Minibinder variants against bacterial carbon monoxide dehydrogenase

The target was a bacterial carbon monoxide dehydrogenase, represented by a sequence that may cover only one domain. Its site combined a helical stretch with neighbouring strands and loops, and the binder was an 84-residue helical miniprotein.

Target sequence: MGIRFEGDFTVTAPRDEVYAFLSDPQKFAPCLPTFQSLEMKDEHTAEVTVRVGVGKIRGNATIELRLKDEQPPTHAAYDGKGKVMGGAFNMETSFDLEDADGGGTVVKWVGDLNMFGKLVALAGGLIRPVAKKDIQKLVDALQAELSGPQASGAAG

Starting binder sequence: NEREELREVLEFFLYFYVLIRRLVEPGEREELRRRGKNALRSLFEGEDDLDEVLEIINEMLEENDNPAVREFLNIGKEVIKEMQ

A model of the two together, with the target as the first chain:
Amino acid sequence: MGIRFEGDFTVTAPRDEVYAFLSDPQKFAPCLPTFQSLEMKDEHTAEVTVRVGVGKIRGNATIELRLKDEQPPTHAAYDGKGKVMGGAFNMETSFDLEDADGGGTVVKWVGDLNMFGKLVALAGGLIRPVAKKDIQKLVDALQAELSGPQASGAAG
Amino acid sequence: NEREELREVLEFFLYFYVLIRRLVEPGEREELRRRGKNALRSLFEGEDDLDEVLEIINEMLEENDNPAVREFLNIGKEVIKEMQ
């Protein structure tokens, strides 16, 4: 069962700086909502842990991200394999970078989430609203890191 | 341990339900309840032993006081009753 997310946003940093940031889990992972920790497994592979839970129900989700399909400074992808709360999922994401008018970068991104086993029952109805909010939080954090002191009407 | 796995999956569904409940307007909570019920029915239709599912839900109810958590767990009990 697969769920696709996509969008775009603009930052003021030049394309090569944006590429270096997004292709380095050590730089972008702290921007993830509920980020807990990151462990680099090798140059292109990281294990990221985020907190999952409400009230007394607490846990972590872990995902092993592998950078792939590198085409600096315009494109890269990640595949991810993870476990959360007794289930498994895969994630595939990619980004494409274009120069923006006036000296910034347009980031176009795509993500595909695939859940397996019992987690499939979450698809469609319960995942999208939470994911949309968390994605917006991530975009806001990335814009703050990659747009310096200049604010726009869309920046937080 | 298949019992532990099922409990962890229920906790994950619960996590999503409670977070969405905080995000929606009060008028949208009836739709959320319906979506939660459908997800639980889909999950439980894959289980051979609904009595064990009910035991897990009752254990979780004894451990949690949060009204939204209890709301979701009671939806699970409704689903089991309808399936039996």

All structures were predicted, and every binding outcome was computed from them rather than measured. Each variant was built on and compared with the baseline, meaning the best design up to that point.

1. Bearing the Y15R substitution, the binder was predicted to bind the target less strongly than the starting design. The change replaced an aromatic ring in the binder's first helix with a flexible, positively charged side chain. Neither design could be placed reliably on the target, so no particular contact could be blamed. The starting design remained the baseline.

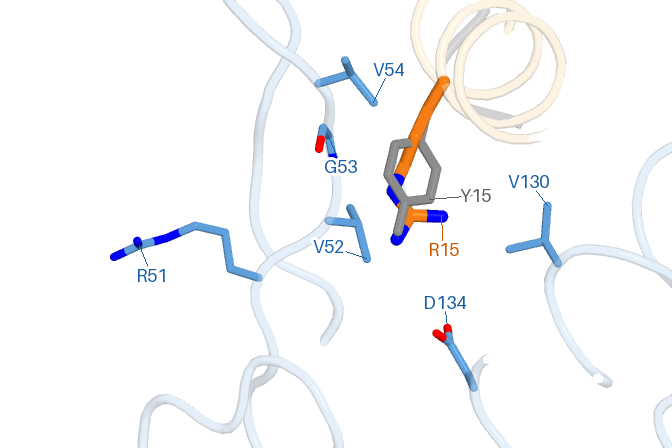
Y15R is shown with target Arg51, Val52, Gly53, Val54, Val130 and Asp134, with the old side chain in gray, the new one in orange and target residues in blue. Each close-up shows one of several predicted models, with close polar atoms joined by dashes; the description keeps to bonds found in a majority of the models.

2. According to the prediction, Y15F made the binder worse at holding the target. Phenylalanine kept the ring and removed only its hydroxyl group. The binding geometry was again uncertain on both sides of the comparison, leaving the cause open, and Tyr15 was retained.

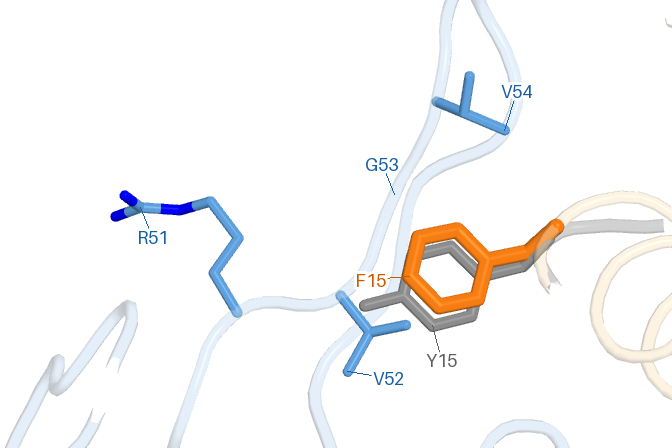
Y15F is shown beside target Arg51, Val52, Gly53 and Val54.

3. The binder carrying F16L far outperformed the baseline in predicted binding. Where the earlier design had no dependable placement, this one set Leu16, on the first helix, against target Leu122, Leu126, Ile127 and Val130. Both side chains are hydrophobic, so the difference probably lay in shape, with leucine fitting this aliphatic helical surface better than a broad, rigid ring. This variant became the baseline.

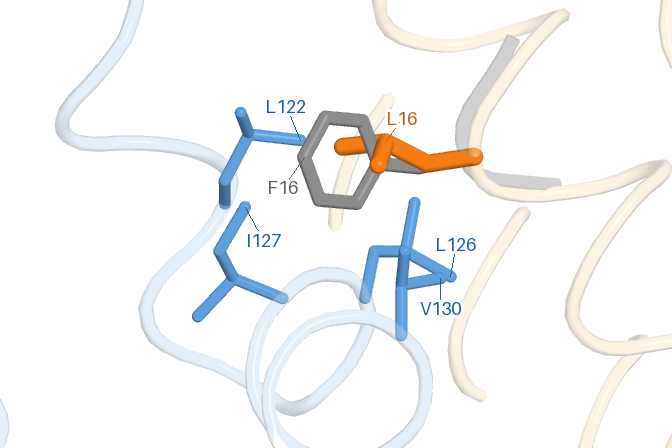
F16L is shown among target Leu122, Leu126, Ile127 and Val130.

4. Once Y15F was introduced into the new baseline, binding was expected to decrease sharply. The binder's Tyr15 lay along the target strand at Val52, Gly53 and Val54, and phenylalanine met the same residues. The hydroxyl therefore seemed to matter, although the contacts did not reveal why. The substitution was not kept.

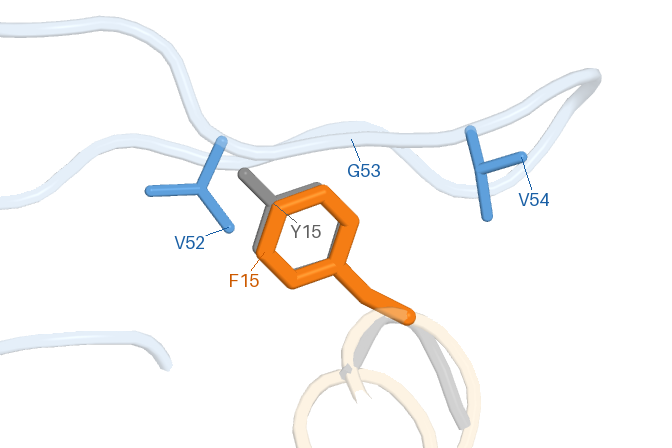
Y15F is shown against target Val52, Gly53 and Val54.

5. Set against the baseline, L14K ranked far worse in modelled binding. Leu14 on the binder's first helix had rested against target Ile57, whereas lysine only grazed it, and a hydrogen bond from the backbone of binder Glu63 to target Lys56 disappeared. A long, positive side chain may have been unwelcome beside a hydrophobic residue whose neighbour, Lys56, was also positive. The baseline stood.

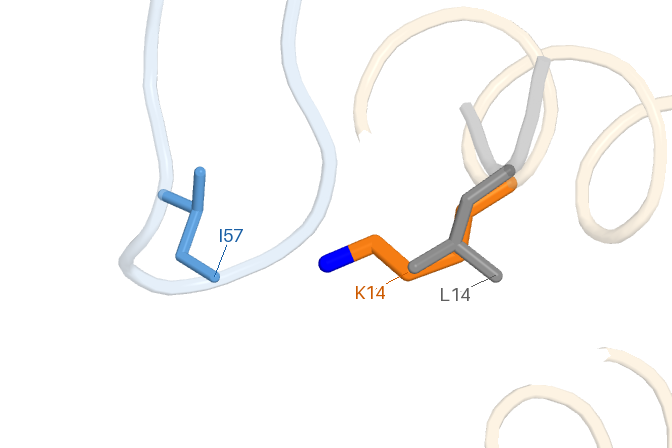
L14K is shown next to target Ile57.

6. L19R yielded a binder predicted to grip the target more firmly than the baseline. Leu19, on the first helix, had contacted target Val130. Arginine preserved that contact and added a salt bridge to target Asp134, though it also approached the like charge of target Lys137. The attraction apparently outweighed the repulsion, and arginine's length suited a spot where hydrophobic surface gave way to charged residues. L19R was carried forward with F16L.

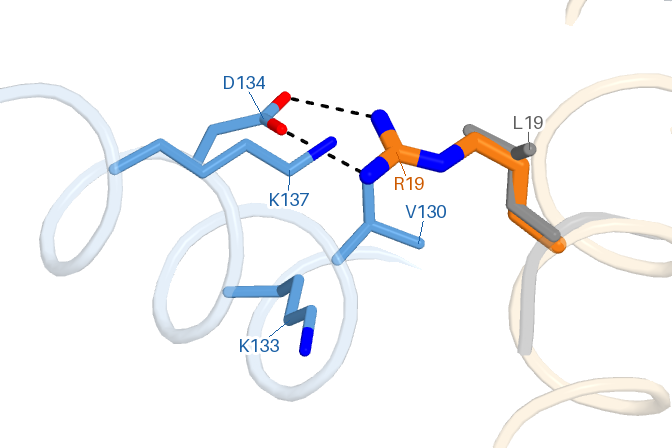
L19R is shown with target Val130, Lys133, Asp134 and Lys137.

7. With the I20L substitution, the binder was computed to bind less strongly. Both isomers, at this position on the first helix, touched target Leu126, Pro129 and Val130, and the variant even gained a hydrogen bond from binder Arg35 to the backbone of target Gly125. The contacts did not account for the decline, though isoleucine's branching may have fitted the surface more closely. Ile20 stayed.

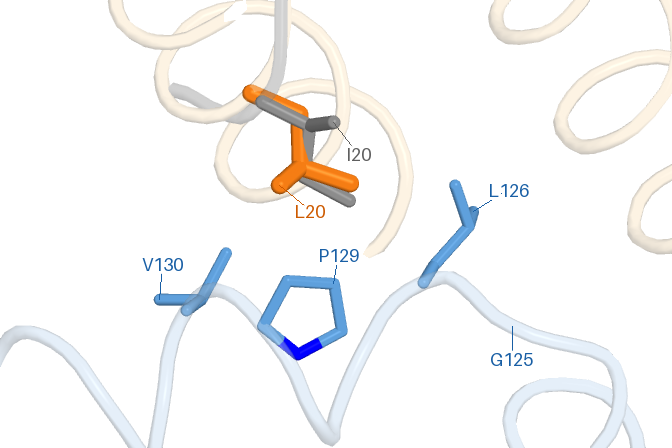
I20L is shown near target Gly125, Leu126, Pro129 and Val130.

8. The prediction indicated that E11I made the binder much worse at holding the target. Glu11 on the first helix had leaned on target Ile57. Isoleucine reached both Ile57 and Met85, while the backbone of binder Glu63 lost its hydrogen bond to target Lys56. The added hydrophobic contact was evidently not enough, perhaps because a side chain branching so near the backbone sat awkwardly at this point in the helix. Glu11 was retained.

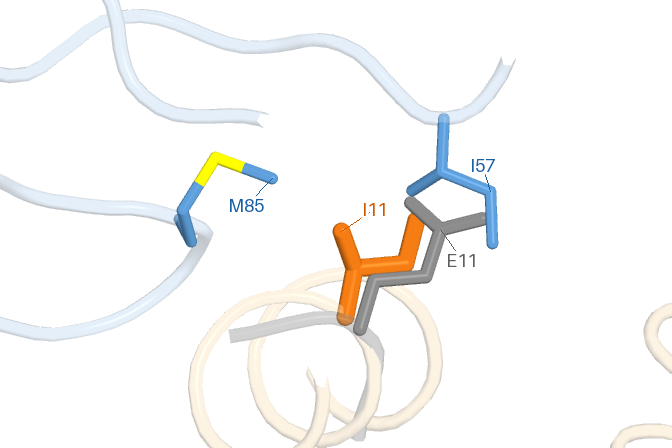
E11I is shown beside target Ile57 and Met85.

9. Carrying F12D, the binder fell far short of the baseline in predicted binding. Phe12 had extended from the first helix into a hydrophobic cluster of target Val52, Val84, Met85, Leu119, Leu122 and Ile127. Aspartate offered only a hydrogen bond to the Met85 backbone, and the binder shifted. Its Glu5 and Glu8 lost contacts with the target's Met85–Gly86 loop, while its Phe13, Ile20 and Leu23 gained new ones. A small charged group was probably a poor replacement for a ring spanning the strand and helical parts of the site, and it was discarded.

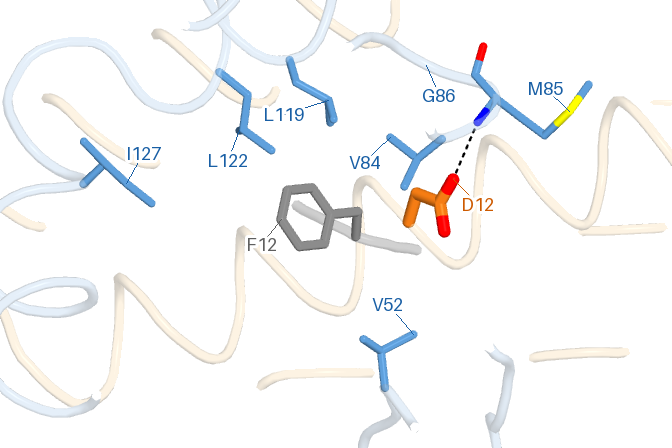
F12D is shown among target Val52, Val84, Met85, Gly86, Leu119, Leu122 and Ile127.

10. With L14A in place, binding was expected to increase relative to the baseline. Alanine scarcely reached target Ile57, which leucine had contacted, but Val69 on the binder's fourth helix now met that residue. The smaller side chain may have let the helices settle differently against the target strand. The gain came despite binder Leu16 losing touch with target Leu126 and binder Glu63 losing its backbone hydrogen bond to target Lys56, suggesting that this bond was dispensable. L14A joined F16L+L19R in the baseline.

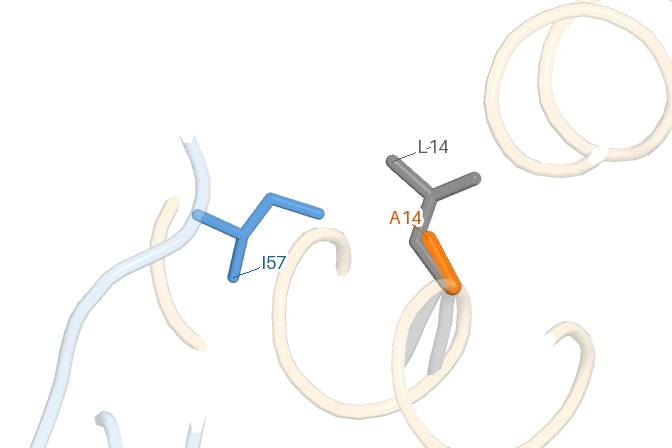
L14A is shown next to target Ile57.

11. Compared with that baseline, R19H ranked worse in computed binding. The binder's Arg19 had combined contact with target Val130 and a salt bridge to Asp134, whereas histidine merely brushed target Gly53, Val54 and Val130. Shorter and mostly uncharged, it lacked the salt bridge just as leucine had, which supported the inference that reach and positive charge were useful here. Arg19 was kept.

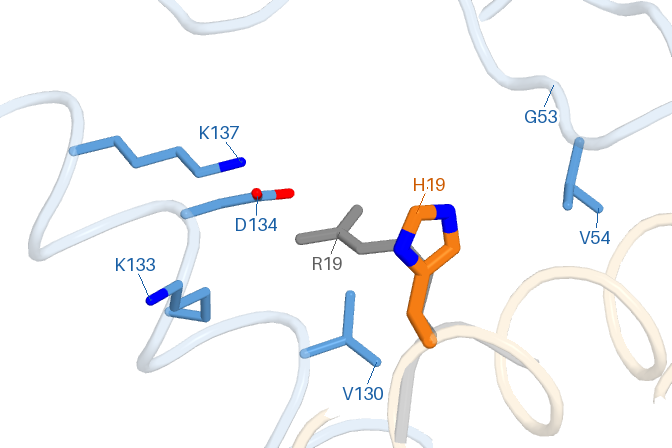
R19H is shown with target Gly53, Val54, Val130, Lys133, Asp134 and Lys137.

12. L23Q gave a binder predicted to grip the target about as firmly as the baseline. Leucine and glutamine, late in the first helix, each lay against target Lys133. A lysine presents both a hydrocarbon stem and a charged tip, which may explain why either a nonpolar or a polar partner served. The baseline was unchanged.

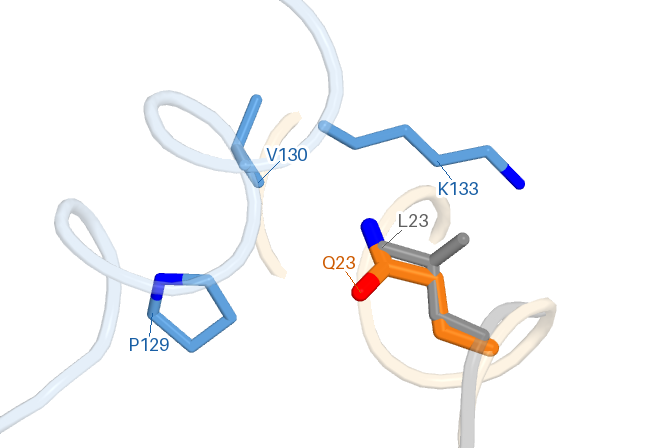
L23Q is shown near target Pro129, Val130 and Lys133.

13. Bearing V9L, the binder had essentially unchanged predicted binding strength. Val9 on the first helix formed a backbone-to-backbone hydrogen bond with target Met85 and contacted Gly86 and Lys118. Leucine preserved these interactions and also reached target Leu119, without evident benefit. The position may have contributed largely through its backbone, which both residues supplied alike. Val9 remained.

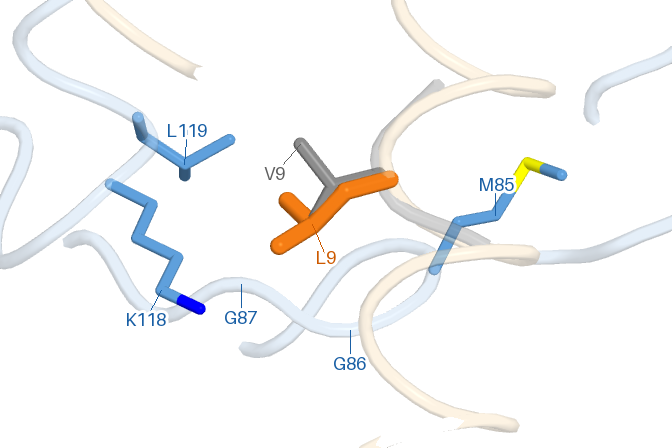
V9L is shown with target Met85, Gly86, Gly87, Lys118 and Leu119.

14. According to the prediction, L43D left the binder much worse at holding the target. Leu43 on the second helix had rested against target Lys118, and aspartate exchanged that packing for a salt bridge. Binder Leu16 regained target Leu126, but binder Glu5 and Arg35 parted from target Gly86 and Gly125, respectively. The charge pair apparently could not repay the lost packing and the cost of drawing a carboxylate away from water. Leu43 was retained.

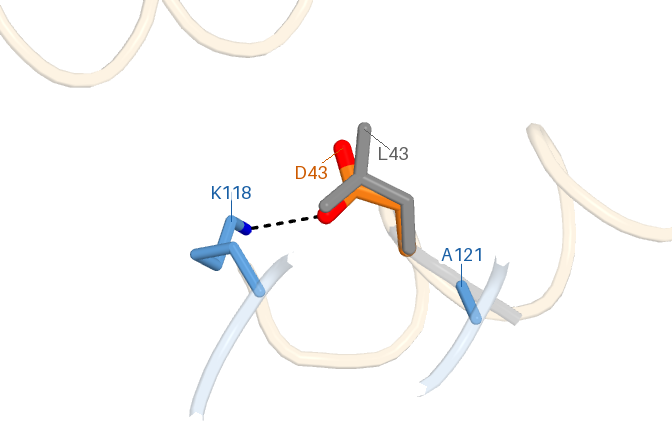
L43D is shown beside target Lys118 and Ala121.

15. The binder carrying F13D underperformed the baseline in modelled binding. Phe13 on the first helix had covered target Ala121 and Leu122. Aspartate still touched Leu122 and formed a salt bridge with target Lys118, but the binder moved. Its Glu5, Glu8 and Val9 lost interactions with target Gly86, while new contacts formed with target Met85, Ala123 and Pro129. As at binder position 43, hydrophobic coverage seemed more valuable than pairing with Lys118, and the baseline held.

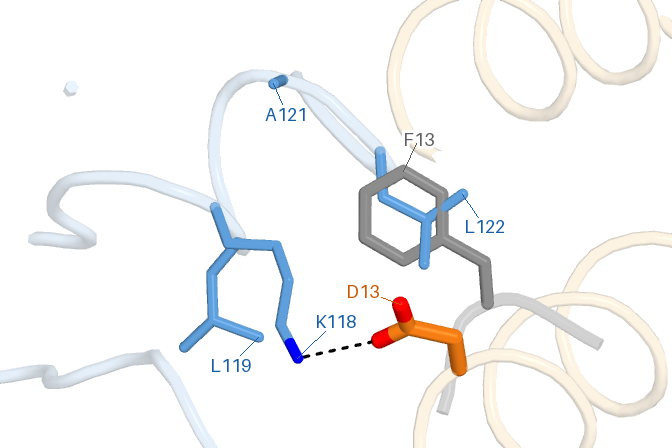
F13D is shown with target Lys118, Leu119, Ala121 and Leu122.

16. Once A14R was introduced, binding was expected to drop steeply. Arginine made fuller contact with target Ile57 than alanine had, but binder Val69 lost that residue, and binder Tyr15 and Val18 both lost target Val54. The long side chain may have propped its neighbours away from the strand. Since alanine had surpassed leucine and lysine had also fared badly, bulk appeared costly here, especially with a positive charge. Ala14 stayed.

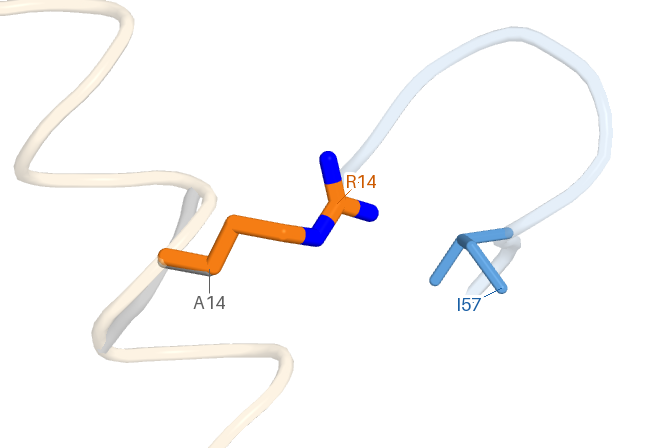
A14R is shown next to target Ile57.

17. Against the baseline, F12A ranked far worse in predicted binding. The binder's Phe12 had engaged target Val52, Val84, Met85, Leu119 and Leu122, of which alanine kept only Met85. The binder repositioned, gaining contacts through Phe13 and Tyr15 while Glu5 and Glu8 lost theirs with the target loop. Because a neutral replacement suffered heavily, as aspartate had, the missing ring was the likeliest common cause. Phe12 was kept.

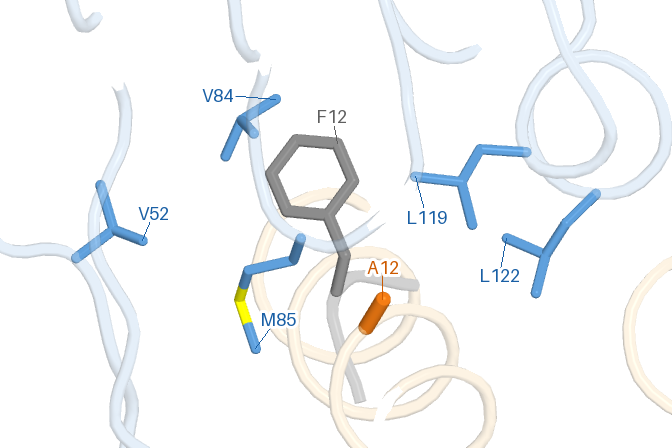
F12A is shown among target Val52, Val84, Met85, Leu119 and Leu122.

18. E11W produced a binder expected to grip the target about as firmly as the baseline. Tryptophan contacted target Ile57 as glutamate had. Binder Tyr15 also reached Ile57, while binder Glu8 lost its hydrogen bond to the backbone of target Gly86. Position 11 thus seemed to need neither a negative charge nor a small residue, consistent with a shape problem for isoleucine, although that variant had been built on an earlier baseline. Glu11 remained.

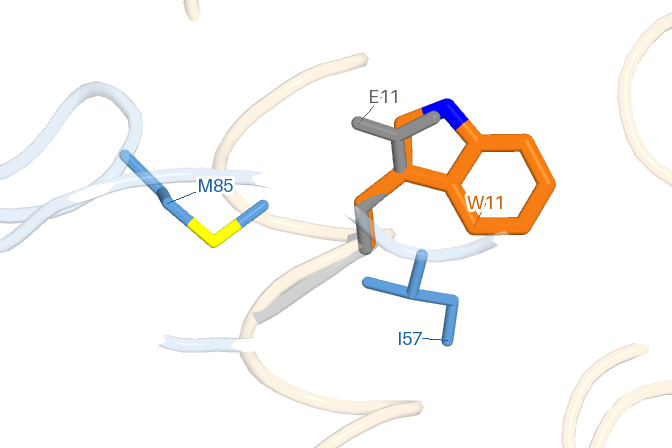
E11W is shown beside target Ile57 and Met85.

19. With the S42R substitution, the binder was predicted to bind with about the same strength. Ser42 on the second helix touched target Ala121, and arginine kept that contact while adding a hydrogen bond to the same residue's backbone. The cost of immobilising a long, flexible side chain may have cancelled the gain. The substitution was not carried forward.

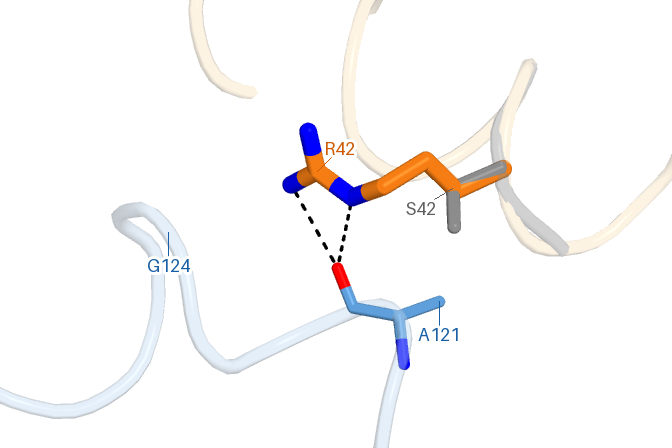
S42R is shown near target Ala121 and Gly124.

The best design overall was L14A+F16L+L19R, which ranked far above the starting design in predicted binding and had a confidently modelled interface.

Final binder sequence: NEREELREVLEFFAYLYVRIRRLVEPGEREELRRRGKNALRSLFEGEDDLDEVLEIINEMLEENDNPAVREFLNIGKEVIKEMQ

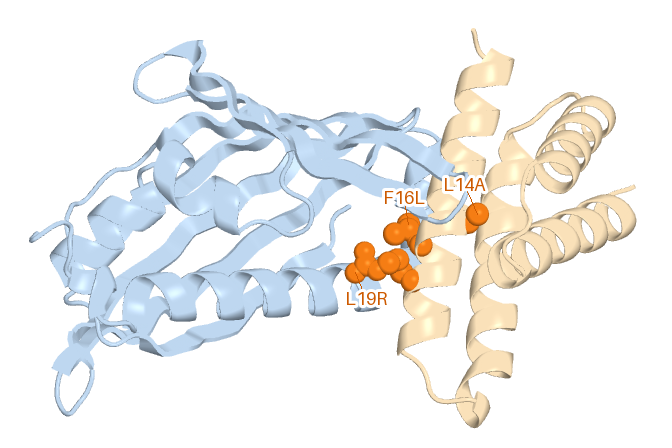
The whole final complex is shown with the target in pale blue, the binder in pale orange and the side chains changed by L14A+F16L+L19R as orange spheres.

Against this target, the predictions favored a first helix with a closely fitted hydrophobic face. They called for a large ring at binder position 12, between the target's strands and helical stretch, and for leucine over phenylalanine at 16, against target Leu122, Ile127 and Val130. They also preferred phenylalanine at 13, tyrosine at 15 along the target's Val52–Val54 strand, isoleucine at 20 and, on the second helix, leucine at 43. Around this face they favored a small residue at binder position 14, beside target Ile57, and arginine at 19 to reach target Asp134. Binder positions 9, 23 and 42 tolerated the alternatives tried, and 11 accepted tryptophan but not isoleucine.

The predictions argued against shrinking the binder's Phe12, placing a long positive side chain at 14, or trading hydrophobic packing at 13 or 43 for a salt bridge with target Lys118. Even conservative substitutions at 15 and 20 weakened predicted binding, and an added contact was by itself no assurance of improvement.